Nanobody variants against a PqqD family protein

A glutamate stood out in the target site, a charged residue on a helix with an arginine beside it and a largely nonpolar surface close by. The target was a PqqD family protein from Thermodesulfobacteriota, and the binder was a nanobody of 119 residues. Every structure and outcome here reflects how a structure prediction saw the interface, and none came from an experiment.

Target sequence: MLFRKKTPATPSPQDRRHALACIPVRNPEVEDEMQENGELRLSWPVEVRPWFQGVFKRFSLQQNAVITRKLQLDILGMTVWKLVDGEKSVGEIVTAFQELYQLEQREAEIAVTSFFKELGRRGLVAMRSPGE

Starting nanobody: EVQLVESGGGVVQPGGSLRLSCAASGSISNFDLMYWYRQAAGIERELIATIDSYDITEYVDSVKGRFTISRDNSENTMYLQMNSLRAEDTGLYYCAAFGVRGLRYGRYWGQGTLVTVSS

The predicted pose of the binder on its target:
């Protein structure tokens, strides 16, 4: 398909301002548990539709399976997770993270926003727009 | 593990030019930010140029218009083109990179290459 490399489009300042103004909110079904090694384990239920379920539904006997996903957070992940309170914006969390780890502003912004993308991909957080 | 290796330093007269290279052992497209720092004797290490993954660059005022940071992902190399060099540009030049992977971040440093500007 693409046989030459293209530079990705630069995000607009408006997209950046909107992203930083969003307020992350934890998935309320997530449970956390401090481990003996000082790390935090997150656990949450997920519905799974494996390809075997199509056959099972033909016989009309089975619902989607629910399994428990787990994620172990080290000190960095746990720090960001603890800052998610449903009131702080992403930008406020970036500032707090930057101060705790003495990062440059752009480094903290990249780390925190990438971390939230990863948590969002897993269904652990959602973003609430302040204008909605 | 990622390694960064600088080259291209040397001795040059005032007004001259040098091109520094920073070769990475891994793909530089994985870095979110790459940097050049310099350190003159008796002074703390100074950030002088930054390039991000969108090729947006930033410079400190003392090098604006004279230095150009660039990167070539196909060669896994970042560059610093230094023109109109001055005696105060003398110092040890370091490349550095910052990247986020998964739920972690890393910052990586080269060992430095020496630039001497003298008559």
């Amino acid at each position: 398909m693409l046989f030459r490399k293209k530079t990705p489009a630069t995000p607009s300042p408006q997209d950046r301002r909107h992203a930083l103004a969003c307020i992350p909110v934890r998935n309320p079904e997530v449970e956390d548990e401090m481990q003996e090694n000082g790390e935090l384990r997150l656990s949450w239920p997920v519905e799974v539709r494996p390809w075997f379920q199509g056959v099972f539904k033909r016989f009309s006997l089975q619902q989607n399976a629910v399994i428990t996903r787990k994620l172990q957070l080290d000190i960095l992940g746990m720090t960001v997770w603890k800052l998610v309170d449903g009131e702080k914006s992403v930008g406020e969390i970036v500032t707090a993270f930057q101060e705790l780890y003495q990062l440059e502003q752009r480094e903290a912004e990249i780390a925190v926003t990438s971390f939230f993308k990863e948590l969002g991909r897993r269904g652990l957080v959602a973003m609430r727009s302040p204008g909605e | 593990e990622v390694q960064l290796v600088e080259s291209g330093g040397g001795v040059v007269q005032p007004g001259g030019s040098l091109r520094l290279s920073c070769a990475a052992s891994g793909s530089i497209s994985n870095f979110d930010l790459m940097y050049w720092y310099r350190q003159a004797a008796g002074i703390e290490r100074e950030l002088i140029a930054t390039i991000d993954s969108y090729d947006i660059t930033e410079y400190v005022d003392s090098v604006k218009g004279r230095f150009t940071i660039s990167r070539d992902n196909s060669e896994n190399t970042m560059y610093l083109q230094m023109n109109s060099l001055r005696a105060e540009d003398t110092g040890l030049y370091y490349c550095a990179a910052f990247g986020v992977r998964g739920l972690r971040y890393g910052r990586y440093w080269g060992q430095g290459t020496l630039v001497t500007v003298s008559s």

Residues are numbered sequentially along each chain, without an antibody numbering scheme. The glutamate was target E107, which in the starting model took a hydrogen bond from binder Y35 and formed a salt bridge with binder R107. Binder D52 paired with target R106, and binder R104 with target D74. In the binder's CDR3, F98, V100, L103 and Y105 supplied much of the nonpolar contact. Each round mutated the best design so far, called the parent.

Round 1 swapped in D55F, which was predicted to leave the nanobody an equally good binder. Neither the aspartate nor the phenylalanine at this CDR2 position kept a consistent contact with the target. Trading a small acid for an aromatic ring is a large chemical change, but it probably mattered little because the side chain had no partner. The starting design remained the parent.

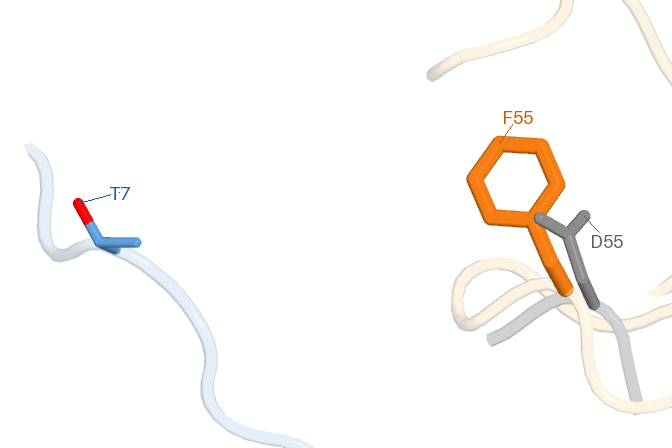
Binder D55F near target T7, with the old side chain in gray, the new one in orange and the target residue in blue. Here and below, any dashes link polar atoms that lie close in one sampled model; the text goes by what most predictions agree on, which may be fewer bonds.

In round 2, under D32L, the modelled interaction was strongly disfavoured. Binder D32, in CDR1, had rested against target I110, and with leucine there the nanobody could no longer be placed reliably. Leucine would seem a natural neighbour for an isoleucine, so that contact did not explain the loss. The aspartate may have mattered for its charge or for the shape of its loop. The mutation was dropped.

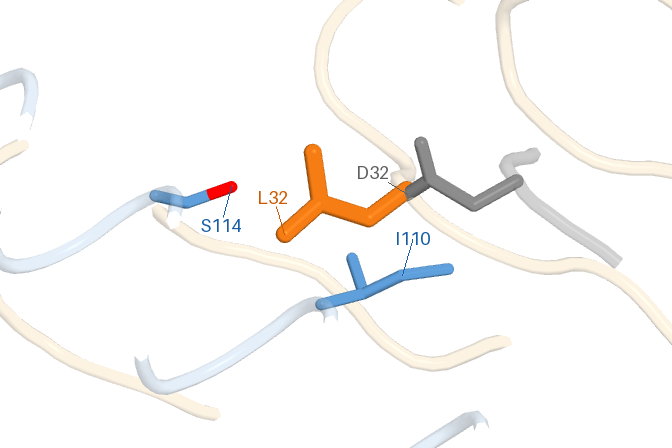
Binder D32L with target I110 and S114.

Round 3 introduced V100L+R107K, which made the nanobody a far poorer predicted binder than the parent. In the parent's CDR3, V100 lay against target I110, A111 and S114, while R107 bridged to target E107. The variant had no dependable pose. Leucine may have crowded the helix, and lysine, though still positive, cannot reproduce the hydrogen bonding of arginine's flat guanidinium group. The two effects could not be separated, and neither mutation was kept.

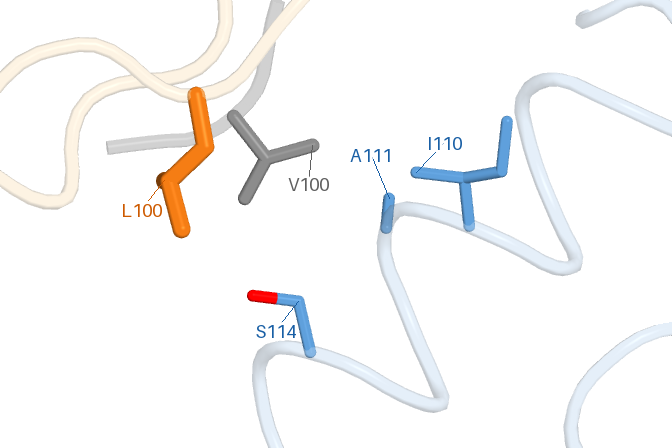
Binder V100L, laid onto the parent's pose, with target I110, A111 and S114.

Round 4 evaluated R107S, and this variant was predicted to bind far more weakly than the parent. Serine, short and uncharged, lost the salt bridge to target E107 and found no lasting contact of its own. The nanobody shifted, so that binder D32 left target I110 and binder V100 left target I110 and A111. In the new pose binder Y37 hydrogen bonded to target E107, while binder I56 made a backbone hydrogen bond with target R106 and binder E58 leaned on that same arginine. These gains did not compensate, which suggested that the salt bridge helped hold the nanobody in register along the helix. R107 stayed.

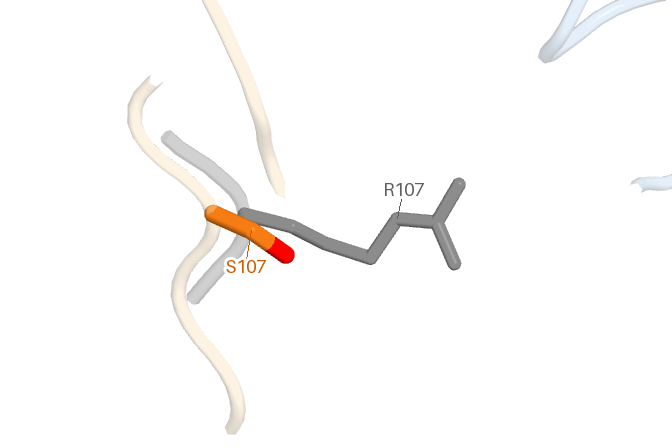
Binder R107S, with the parent laid onto the variant's pose and no target residue near enough to draw.

Following D32T in round 5, the target was expected to be bound much worse than by the parent. The aspartate's contact with target I110 gave way to a complex too uncertain to interpret. Threonine is small and polar, yet it fared as leucine had, so bulk or greasiness alone could not account for both results. A need for the carboxylate, or for aspartate's particular geometry, would fit both. The parent was unchanged.

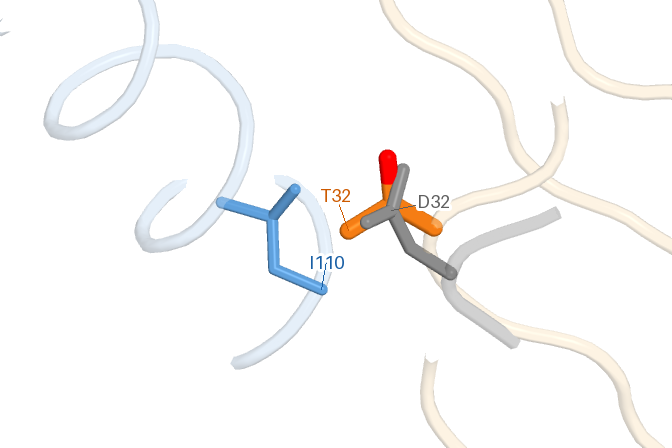
Binder D32T beside target I110.

Swapping in R104Y in round 6 left a much weaker predicted binder. The arginine, in CDR3, had formed a salt bridge with D74 in a target loop, and the tyrosine variant settled into no trustworthy arrangement. Tyrosine is also large and can donate a hydrogen bond, but it offers an aspartate no opposite charge, which was the likely problem. R104 was retained.

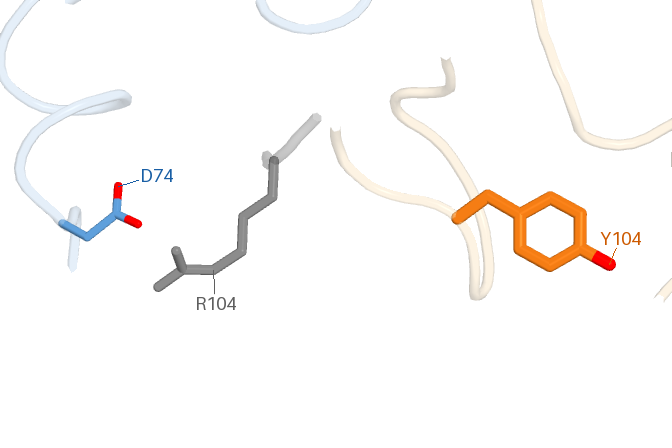
Binder R104Y, laid onto the parent's pose, with target D74.

In round 7, under T50Y+G106W, the computed interaction was favoured. Binder T50, in CDR2, had only grazed target R106, whereas the tyrosine lay against it. An aromatic ring gives an arginine a broad surface to rest on, which may have helped. Binder position 106, in CDR3, had no regular target contact as either glycine or tryptophan. Elsewhere, binder Y37 gained a hydrogen bond to target E104, binder V100 reached target F115 and binder L103 reached target L119, while binder Y54 lost target A9. The tyrosine had the more visible role, but neither mutation was tested alone, so the credit belonged to the pair. This variant became the parent.

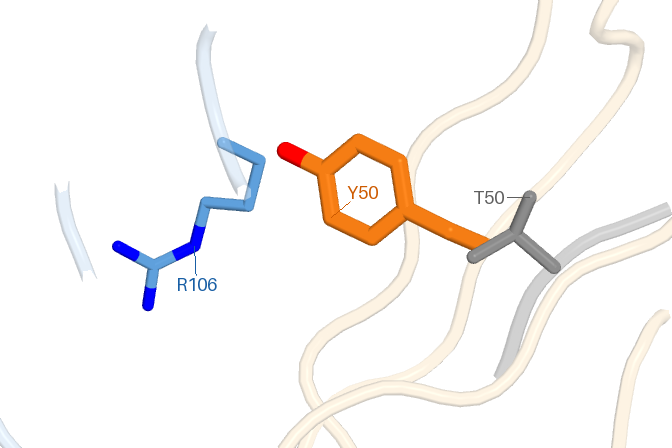
Binder T50Y beside target R106.

Round 8 brought G99I, which made the nanobody a better predicted binder than its parent. Neither residue at this CDR3 position held a contact with the target, so the contacts did not explain the gain. Glycine is very flexible and isoleucine is branched close to the backbone, so the mutation may have steadied the loop between binder F98 and V100, both of which did touch the target. G99I was carried forward with T50Y+G106W.

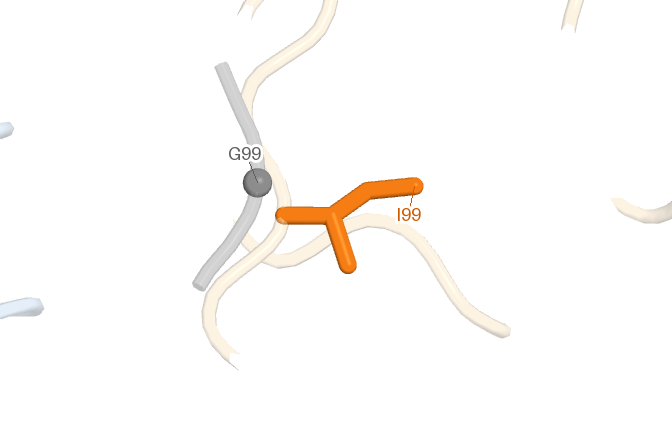
Binder G99I, with no target residue near enough to draw.

Round 9 evaluated Y54N, and the variant was predicted to bind about as strongly as the parent. In this parent the CDR2 tyrosine lay along target A9, T10 and P11, in a loop near the N terminus. The smaller asparagine only brushed target P11, and binder L33 also lost its contact with target E107. Giving up this much surface at no clear cost suggested that the ring's contact with the loop contributed little. The parent kept Y54.

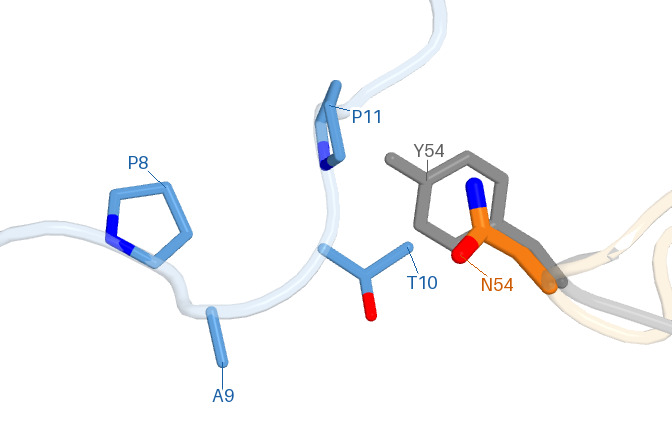
Binder Y54N with target P8, A9, T10 and P11.

Following V100D in round 10, the target was expected to be bound worse than by the parent. The valine had fitted against target I110, A111, S114 and F115, and of these the aspartate kept only A111. The pose moved: binder L103 left target E118 and met target L76, V80 and F97, while binder L33 lost target E107 and binder F98 lost target A111. Aspartate is close to valine in size, so the probable cost was placing a charge against a mostly nonpolar stretch of helix. The mutation was discarded.

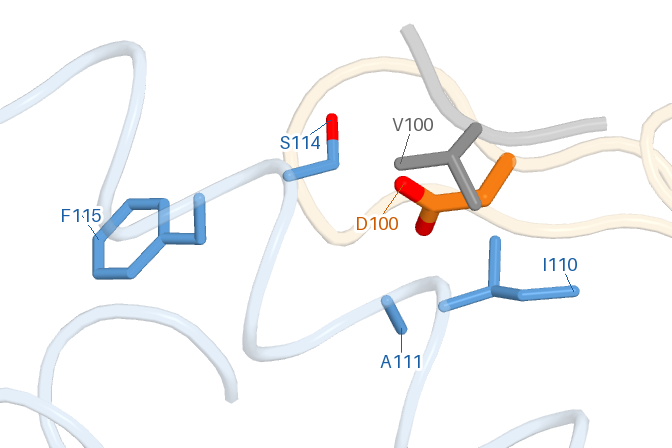
Binder V100D with target I110, A111, S114 and F115.

Swapping in F98R+Y105V in round 11 left a weaker predicted binder. Binder F98 had touched target E107 and A111, and the arginine gave up A111 while adding a salt bridge to the glutamate. Binder Y105 had covered target L76, F97 and L103, whereas the valine touched target L103 and E107. Binder L103 gained target L76, V80 and F97, partly taking over the surface the tyrosine had left. Meanwhile binder Y35 lost both its hydrogen bond and its packing with target E107, and binder D32 lost target I110. A new salt bridge did not guarantee a better interface, although the loss could not be assigned to either mutation alone. Both were dropped.

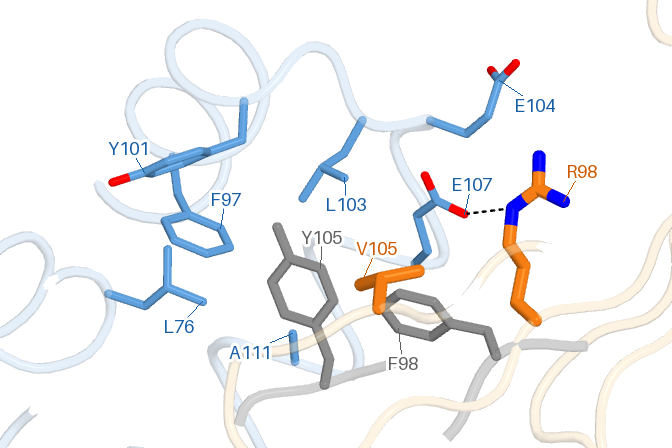
Binder F98R+Y105V with target residues including L76, F97, L103, E107 and A111.

In round 12, under the binder mutation L103F, the modelled interaction was favoured. The CDR3 leucine had contacted target F115, E118 and L119. Phenylalanine kept all of these and also reached target L71 and L73 on a strand and G77 on a helix. The larger, flat ring seemed to span a mostly hydrophobic recess that leucine had only partly filled. L103F joined the parent.

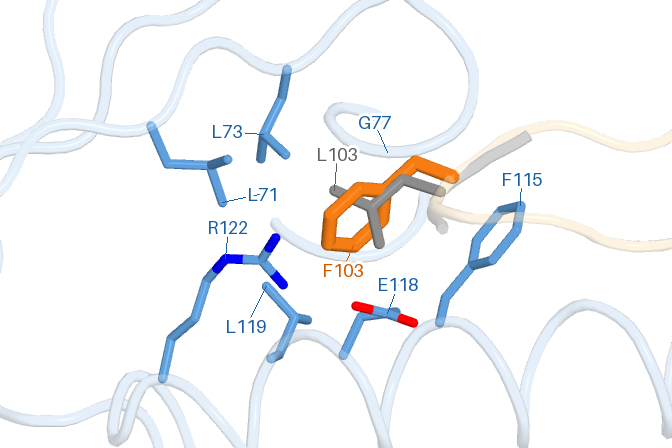
Binder L103F with target L71, L73, G77, F115, E118, L119 and R122.

Round 13 tried Y54N on this new parent, and it gave a roughly equivalent predicted binder. The tyrosine had rested on target T10 and P11, and the asparagine again made only a glancing contact with P11. The same result in a second background supported the view that the ring was dispensable. The mutation was not adopted.

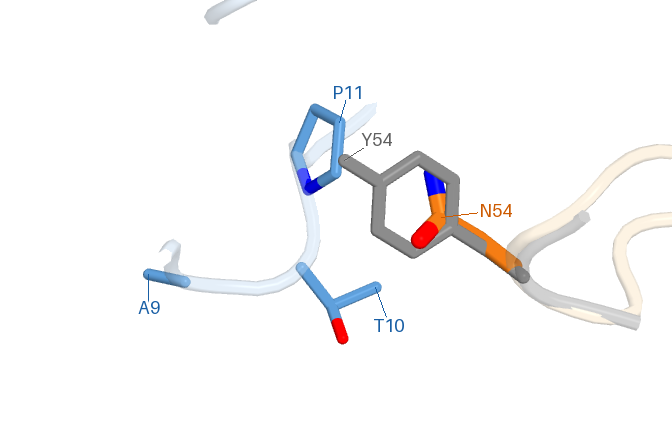
Binder Y54N with target A9, T10 and P11.

Round 14 evaluated D32M+F98H, and the variant was predicted to bind far more weakly than the parent. Binder D32 had met target I110 and binder F98 had met target E107 and A111, but the variant gave no reliable complex to compare. Replacing D32 had been enough for a large loss in rounds 2 and 5, which made methionine a plausible cause. The smaller, more polar histidine ring could also have contributed. Neither mutation went forward.

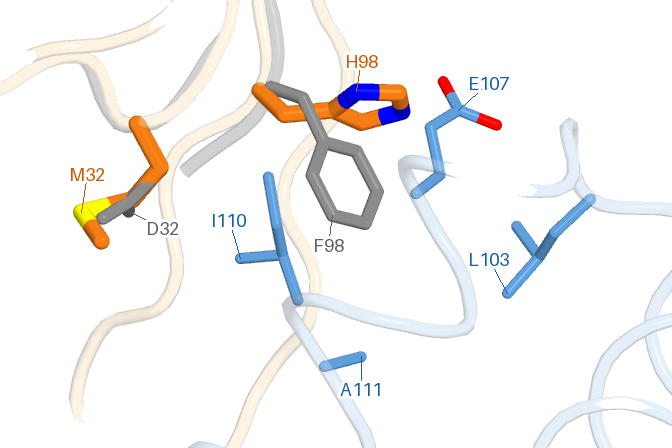
Binder D32M+F98H, laid onto the parent's pose, with target L103, E107, I110 and A111.

Following I56L in round 15, the target was expected to be bound about as well as by the parent. Both side chains at this CDR2 position sat against target T10. They are nonpolar isomers that differ in branching, and this contact with the target's loop apparently did not distinguish them. The parent kept I56.

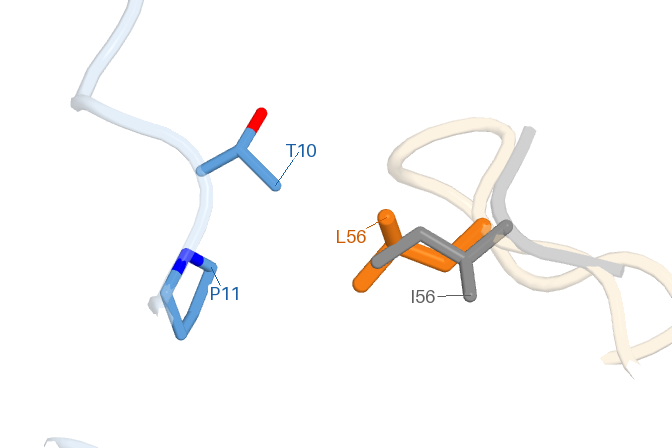
Binder I56L with target T10 and P11.

The best design overall was the one from round 12, carrying T50Y+G99I+L103F+G106W. It was predicted to bind far better than the starting nanobody, and its interface was modelled with confidence.

Final nanobody: EVQLVESGGGVVQPGGSLRLSCAASGSISNFDLMYWYRQAAGIERELIAYIDSYDITEYVDSVKGRFTISRDNSENTMYLQMNSLRAEDTGLYYCAAFIVRGFRYWRYWGQGTLVTVSS

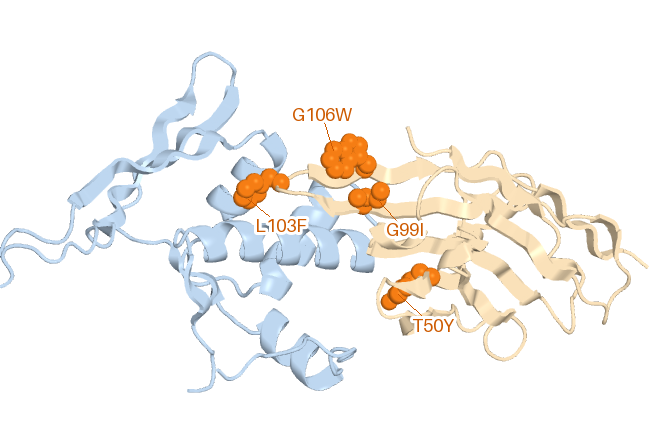
The whole final complex, with the target in pale blue, the binder in pale orange and the side chains that differ from the start as orange spheres.

Taken together, the predictions favoured a binder that gave the target's charged residues specific partners. Target E107 was met by binder R107 and Y35, target D74 by binder R104, target R106 by binder D52 and Y50, and target E104 by binder framework residues Y37 and L47. Of these binder residues, Y35, Y37, L47 and D52 were never varied, so their roles rested on modelled contacts alone. For the nonpolar surface, the favoured CDR3 had a compact hydrophobic residue at 100, phenylalanine at 103 and, on the evidence of paired mutations only, the aromatic F98 and Y105. Isoleucine was preferred to glycine at binder 99 despite making no steady contact, and binder Y50 and W106 were favoured as a pair.

Binder positions 54, 55 and 56 tolerated the substitutions tried but gained nothing from them. The predictions argued against putting an acid at binder 100, and more strongly against replacing binder D32 or giving up the arginines at binder 104 and 107.